Biochemist: The target is Chitinase-3-like protein 1 from Spiruromorpha: MHFHFKGEGKFLPENIPNGLCTHILYAFAKVDELGDSKPFEWNDEDTEWSKGMYSAVTKLRETNPGLKVLLSYGGYNFGSAIFTGIAKSAQKTERFIKSAIAFLRKNNFDGFDLDWEYPVGVAEEHAKLVEAMKTAFVEEAKTSGKQRLLLTAAVSAGKGTIDGSYNV

The starting nanobody, numbered sequentially along its chain, is: EVQLAESGGGLVEPGGSLRLSCAASGRISDFDTMGWGRQAPGKQRELVATIFSNGLAVYVDSVKGRFTISRDNAKNTVYLQMNSLKPEDTAVYYCNAAIRNPDGGGYISWGQGTQVTVSS

The two are predicted to dock like this:
């Protein structure tokens, strides 16, 4: 069972029964046009004086054995333009992946959820980005000795995306 | 700007209990957090606990199992129940709120503090 969870709202998991969820997809992180990961809100990350929302959601693993907590990038309001620009540039792709890995490890997430809404007309670029991320996560696990970062991706329901994805 | 007022401090024997309260003036949104810090004589202020709008709480290791933070959203009030108090818990306890600005960013508001003294 997967649970999508926005850090801005009342979707924090006070209502999740212990042992019923295997994954939480926590929304969101931002990414800029150069590929650098950023917190969505200033108080998502810990400060000197308060624990942030990223700590709060990842701490749920202490009371939910086996739970994986992934950080979701994108969403409807974020749109497609920055992802498209990243995916079309090898330099930005490399920078994005390195920044995302560092951000996930810093904030103790188990993985990355790509919520690109929507890769219409760019199915090949979407697939290449996902494959590059998968490859990098495998290599990072070998280098760090840590459990491999998980990768999930939202499937677009748009007609062009469905046709393009399966025909290429 | 959110204002915070603490109460409930006092003198207590080791092993005793105290309950601190912090009332906020102004609206605390679902995206804001509240918490407690403390400052012992001659020491720097340190984080104690943070509580989120949904009641999820995070503690520093030194108080886990002894302190409980809670909140009453209808009263805009946060509480710190302190049990099994030790002399090393002696400090001025400060309430805080991490407030999100509508246009992005935010600030931390602090109360004036309430003294807790644990002594025989």
């Amino acid at each position: 069972m997967h649970f999508h969870f926005k850090g801005e709202g009342k979707f924090l998991p006070e209502n999740i029964p212990n042992g019923l969820c295997t994954h939480i997809l926590y929304a969101f992180a931002k990414v800029d046009e150069l590929g650098d990961s950023k917190p969505f809100e200033w108080n998502d990350e810990d400060t000197e004086w308060s624990k942030g929302m990223y700590s709060a959601v990842t701490k749920l693993r202490e009371t939910n054995p086996g739970l994986k907590v992934l950080l979701s990038y994108g969403g409807y309001n974020f749109g497609s333009a920055i992802f498209t620009g990243i995916a079309k540039s090898a330099q930005k792709t490399e920078r994005f992946i390195k920044s995302a890995i560092a951000f996930l490890r810093k904030n103790n997430f188990d993985g990355f959820d790509l919520d690109w809404e929507y890769p219409v007309g760019v199915a090949e670029e979407h697939a290449k980005l996902v494959e590059a991320m998968k490859t990098a996560f495998v290599e990072e696990a070998k280098t760090s000795g840590k459990q491999r970062l998980l990768l999930t991706a939202a499937v677009s329901a748009g007609k062009g995306t469905i046709d393009g994805s399966y025909n290429v | 700007e959110v204002q915070l007022a603490e109460s409930g401090g006092g003198l207590v024997e080791p092993g005793g209990s105290l309950r601190l309260s912090c009332a906020a003036s102004g609206r605390i949104s679902d995206f804001d957090t509240m918490g407690w810090g403390r400052q012992a004589p001659g020491k720097q202020r340190e984080l104690v606990a943070t509580i989120f709008s949904n009641g999820l709480a995070v503690y520093v290791d030194s108080v886990k199992g002894r302190f409980t933070i809670s909140r009453d959203n209808a009263k805009n009030t946060v509480y710190l129940q302190m049990n099994s108090l030790k002399p090393e818990d002696t400090a001025v306890y400060y309430c805080n709120a991490a407030i999100r600005n509508p246009d992005g960013g935010g600030y931390i508001s602090w109360g004036q503090g309430t003294q807790v003294t644990v002594s025989s």

Structural biologist: The structures are models, so every effect on binding is a prediction rather than a measurement.

Biochemist: What do F52W, G106K and I108L do to the nanobody?

Structural biologist: In CDR2, F52 rests against target G52, M53 and A56. In CDR3, G106 grazes target W42, while I108 lies against W42 and W49. The variant is predicted to bind worse. It has no reliable pose, so crowding by the larger side chains is only a guess.

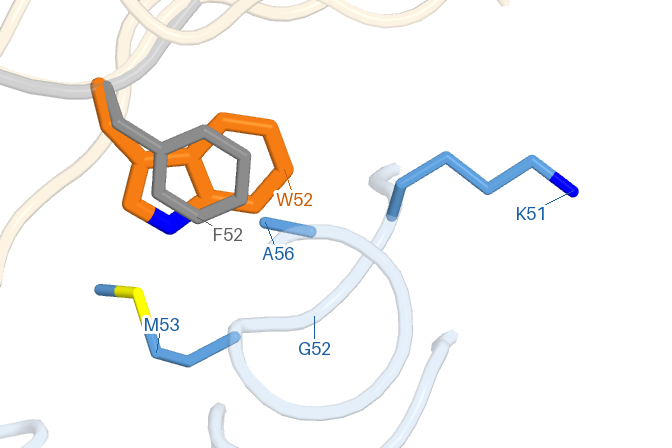
F52W is overlaid on the parent pose near target G52, M53 and A56, with the old side chain gray, the new one orange and target residues blue. Each close-up shows one of several predicted models, with close polar atoms joined by dashes; some don't hold up in repeat predictions, and the text doesn't count them.

Biochemist: And F52N with L56I?

Structural biologist: Both sit in CDR2 and touch target A56, where a loop gives way to a helix. The pair is expected to reduce affinity, and the parent sequence stays. The placement is uncertain, but a small, polar asparagine would plausibly cover this nonpolar patch less well than phenylalanine.

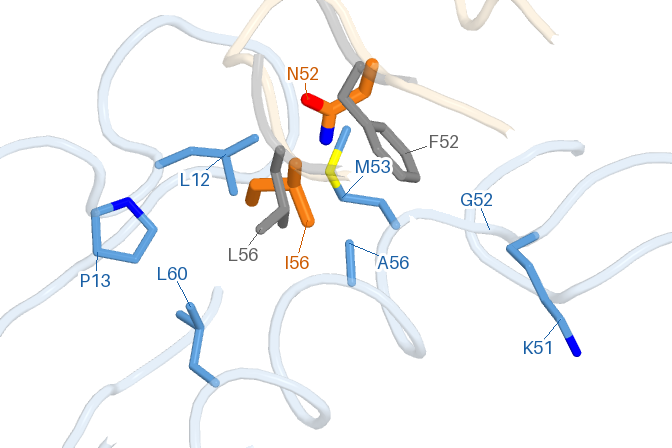
F52N and L56I are overlaid on the parent pose near target P13, M53 and A56.

Biochemist: What about I99L and G106K in CDR3?

Structural biologist: I99 hydrogen-bonds to target W42 through its backbone, and G106 brushes the same residue. This variant is predicted to bind more weakly. With no dependable pose, I cannot separate a change in loop shape from an effect of the added charge.

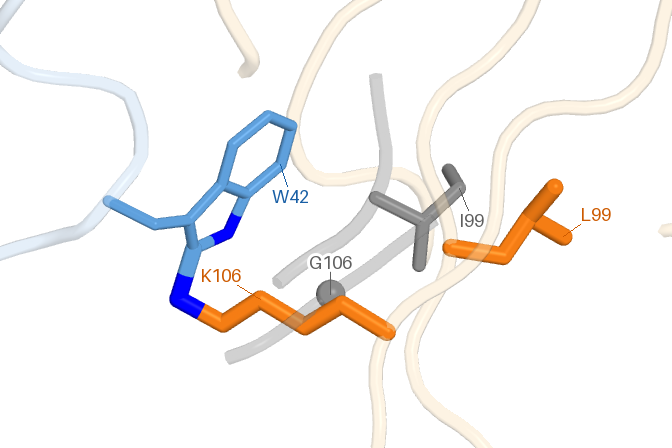
G106K and I99L are shown with target W42.

Biochemist: The next step combines T33Q, Y59V and R100K.

Structural biologist: Neither T33 in CDR1 nor Y59 in CDR2 touches the target consistently. R100 lies against target E41, forms a salt bridge with it and hydrogen-bonds to N43. The modelled interface improves greatly, and this becomes the parent sequence.

Q33 now hydrogen-bonds to target N43 and S50, while K100 keeps the salt bridge and V59 makes no steady contact. Binder L56 gains packing against target V57 and L60, and framework K64 pairs with target E62, although the I99 backbone bond disappears. Glutamine's longer reach is an attractive explanation, but the mutations arrive together and share the credit.

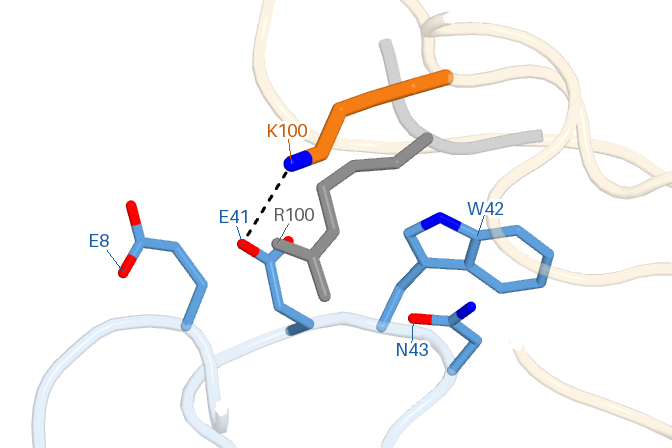
R100K is shown with target E41, W42 and N43.

Biochemist: How do I99L and G104L fare?

Structural biologist: In this parent, I99 only skims target W42, and G104, also in CDR3, has no lasting contact. The variant is predicted to bind much worse, with no trustworthy pose. The contacts do not explain it; perhaps the loop needs glycine's flexibility.

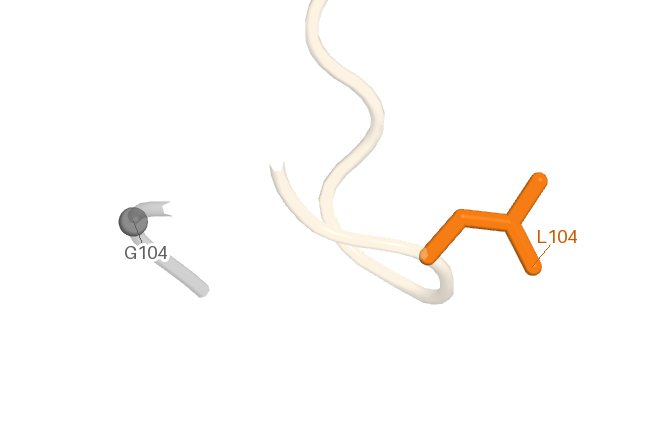
G104L is overlaid on the parent pose, with no target residue close enough to draw.

Biochemist: What happens with F52Y, L56F and A57N in CDR2?

Structural biologist: F52 covers target G52, M53 and A56. Binder L56 nestles among target F11, P13, A56, V57 and L60, and binder A57 just reaches target K59. The modelled interface deteriorates.

Y52 hydrogen-bonds to the target backbone at N43, K51 and M53, and the N57 backbone bonds to target K59. However, Y52 leaves target A56, and F56 trades F11 and L60 for L12 and M53. The new bonds may not repay the cost of removing water from polar groups and rearranging the packing.

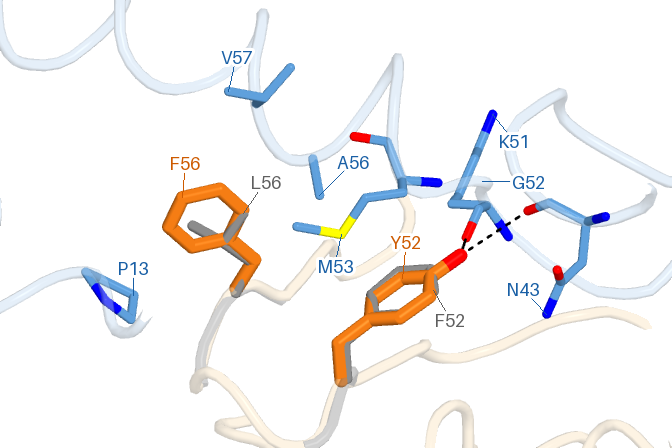
L56F and F52Y are shown with target P13, N43, M53 and A56.

Biochemist: Take Q33H, V59Y and Y107L.

Structural biologist: Q33 bonds to target N43 and S50, binder V59 has no regular partner, and Y107 in CDR3 grazes target W42. The combination is predicted to be highly damaging. No clear pose emerges, though a rigid histidine ring may be unable to reproduce glutamine's hydrogen bonds.

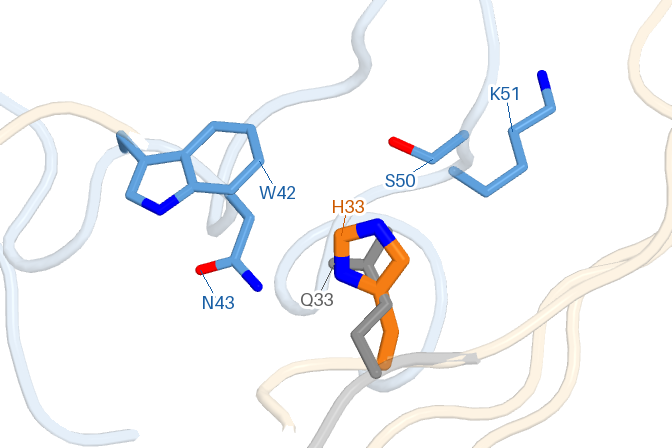
Q33H is overlaid on the parent pose near target N43 and S50.

Biochemist: And F52W, L56F and Y107S together?

Structural biologist: F52 and L56 cover the nonpolar patch around target A56, while Y107 has only a glancing contact with W42. This variant is predicted to bind far more weakly.

W52 keeps the old contacts and adds target K51, and F56 swaps target F11 for M53. S107 has no steady contact, while binder Q33 and K100 settle against W42. Those contacts hardly explain the loss. The larger rings may fit awkwardly, or the tyrosine may support CDR3's shape.

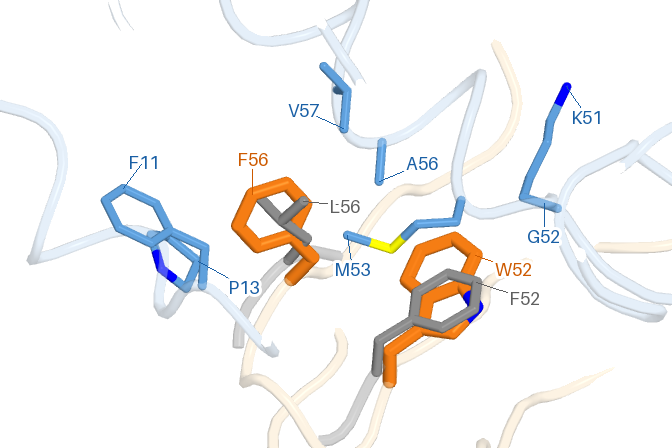
L56F and F52W are shown with target P13, K51, M53 and A56.

Biochemist: What about Q33H with G106L?

Structural biologist: Q33 links target N43 and S50, and G106 sits at the edge of W42. The pair is expected to reduce affinity sharply, and the pose is unresolved. Histidine again appears in a weaker variant, consistent with a need for glutamine, but losing the glycine could also matter.

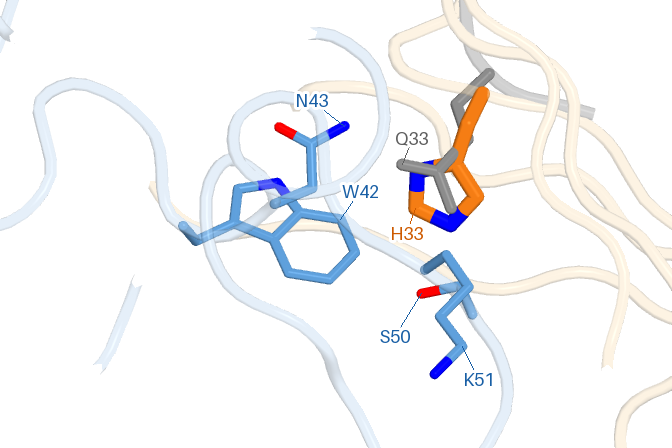
Q33H is overlaid on the parent pose beside target W42, N43 and S50.

Biochemist: Next come Q33N, T50E and F52S.

Structural biologist: Q33 bonds to target N43 and S50. T50 in CDR2 lies against target K51 and hydrogen-bonds to its backbone, and F52 covers G52, M53 and A56. The modelled interface deteriorates severely, leaving no credible pose. Asparagine may be too short, glutamate may disrupt the backbone bond, and serine offers little nonpolar surface.

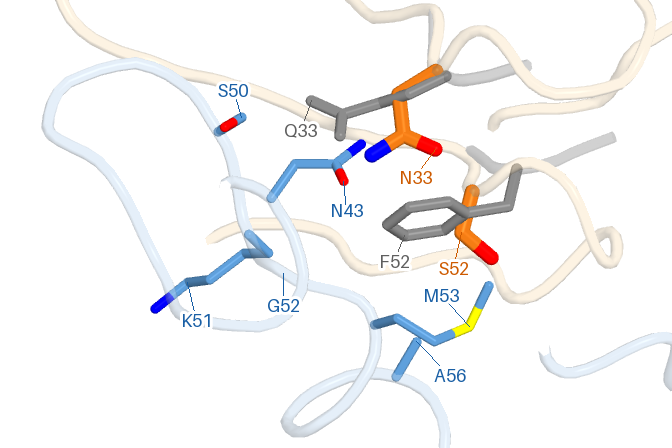
Q33N and F52S are overlaid on the parent pose near target N43, S50, M53 and A56.

Biochemist: What do I99K and I108V do?

Structural biologist: Within CDR3, I99 brushes target W42 and I108 presses against it. The variant is predicted to bind more tightly, so both mutations join the parent sequence.

K99 still only brushes W42, but V108 now contacts target W49. In CDR1, D32 gains a hydrogen bond and packing with W42, and Q33 also leans on it, while K100 loses its salt bridge to target E41. The smaller valine may let the loops settle around the tryptophans, though its effect is not isolated.

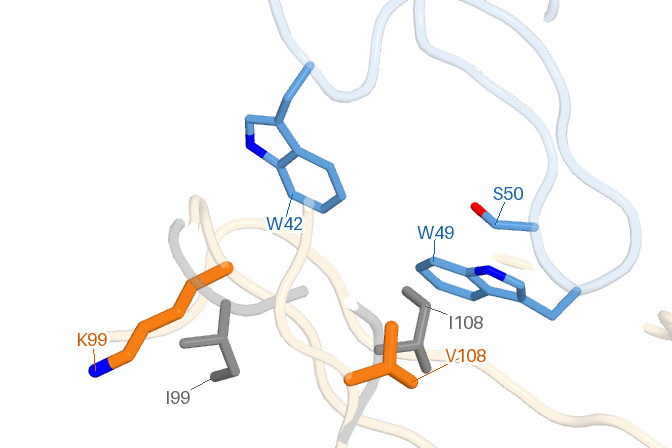
I108V and I99K are shown with target W42, W49 and S50.

Biochemist: How about L56F and K100W?

Structural biologist: Binder L56 fits among target P13, M53, A56, V57 and L60, and K100 now lies along W42. The variant is predicted to bind much worse. There is no firm pose to inspect, but rigid rings may not fit where aliphatic chains do. Every variant with F56 so far fares worse, always alongside other mutations.

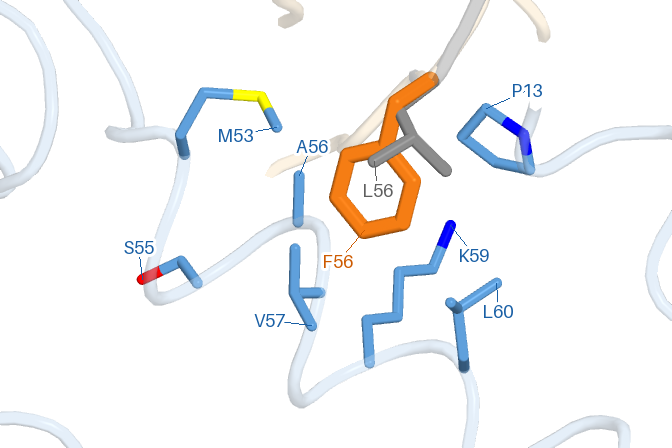
L56F is overlaid on the parent pose near target P13, A56, V57 and L60.

Biochemist: And F52E, L56R and V59I?

Structural biologist: F52 and L56 share the patch around target M53 and A56, while binder V59 lightly touches target K59. These mutations are predicted to be very damaging. The pose is undetermined, but burying charges against a nonpolar surface is a likely cost.

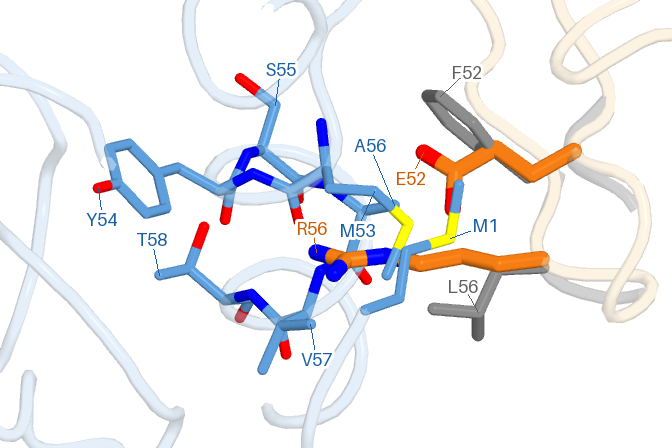
L56R and F52E are overlaid on the parent pose near target M53, A56 and V57.

Biochemist: What about F52G, N54S and V58P, also in CDR2?

Structural biologist: F52 covers target G52, M53 and A56, N54 touches target P13, and V58 meets target K51, A56 and K59. The changes are expected to reduce affinity greatly, and no convincing pose results. Glycine removes the ring entirely, and proline may distort the binder's backbone.

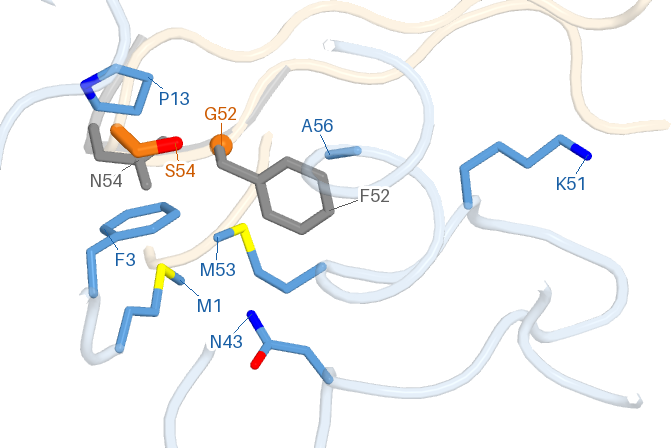
F52G and N54S are overlaid on the parent pose near target P13, M53 and A56.

Biochemist: Consider Q33T, V59Y and K99V.

Structural biologist: Q33 rests on target W42 and bonds to N43 and S50. Binder V59 grazes target K59, and K99 grazes W42. The variant is predicted to bind far more weakly, with no settled pose. It restores the starting residues at 33 and 59, suggesting that at least one of those earlier mutations matters, although K99V clouds the comparison.

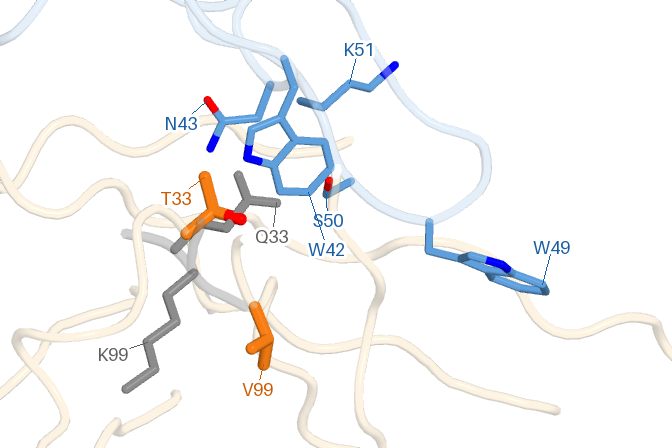
Q33T and K99V are shown with target W42, N43 and S50.

Biochemist: And G55T with N101G?

Structural biologist: Neither G55 in CDR2 nor N101 in CDR3 has a steady target contact. The pair is predicted to be advantageous and is carried forward.

T55 hydrogen-bonds to the backbone of target P13 and E14 and rests against E14, while binder V58 gains contact with target S55. Threonine's hydroxyl plausibly suits this loop's backbone. G101 makes no consistent contact, but could contribute through flexibility.

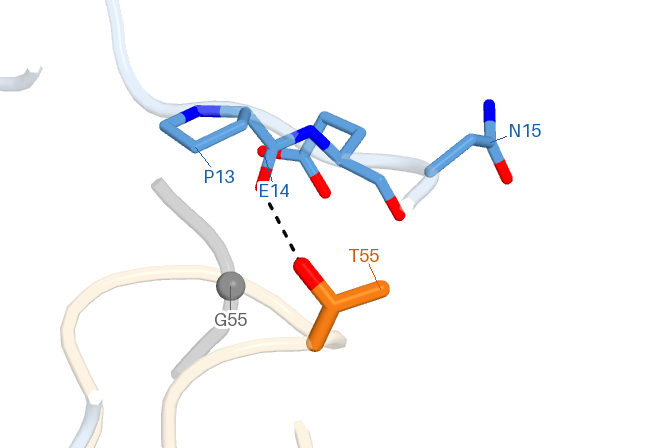
G55T is shown with target P13, E14 and N15.

Biochemist: Which design comes out best overall?

Structural biologist: That one, carrying T33Q, G55T, Y59V, I99K, R100K, N101G and I108V. It has a confidently modelled interface and is predicted to bind much better than the start.

Its sequence is: EVQLAESGGGLVEPGGSLRLSCAASGRISDFDQMGWGRQAPGKQRELVATIFSNTLAVVVDSVKGRFTISRDNAKNTVYLQMNSLKPEDTAVYYCNAAKKGPDGGGYVSWGQGTQVTVSS

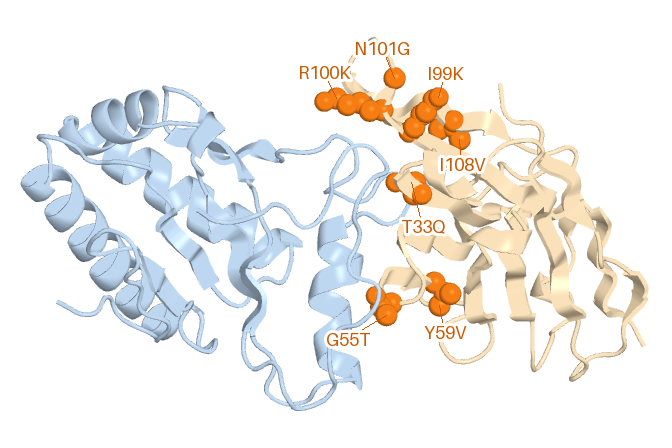
The final complex shows the target in pale blue, the binder in pale orange and side chains that differ from the start as orange spheres.

Biochemist: So what does this target want from a binder?

Structural biologist: The predictions favor nonpolar cover for the target helix around M53, A56, V57 and L60, supplied by binder F52, L56 and V58. They also favor enclosing the target's tryptophans, with binder D32, Q33, A98 and K100 against W42, and L47, A98, V108 and W110 against W49.

The target loops suit well-placed polar groups: glutamine at binder 33 for N43 and S50, threonine at 50 for the K51 backbone, and threonine at 55 for the P13 and E14 backbone. Binder K64 adds a salt bridge to target E62, whereas the bridge to E41 appears dispensable.

The predictions disfavor replacing F52 or Q33, putting a ring or charge at binder 56, and enlarging the CDR3 glycines at 104 and 106. Since every step changes several residues, each single-position preference remains an inference.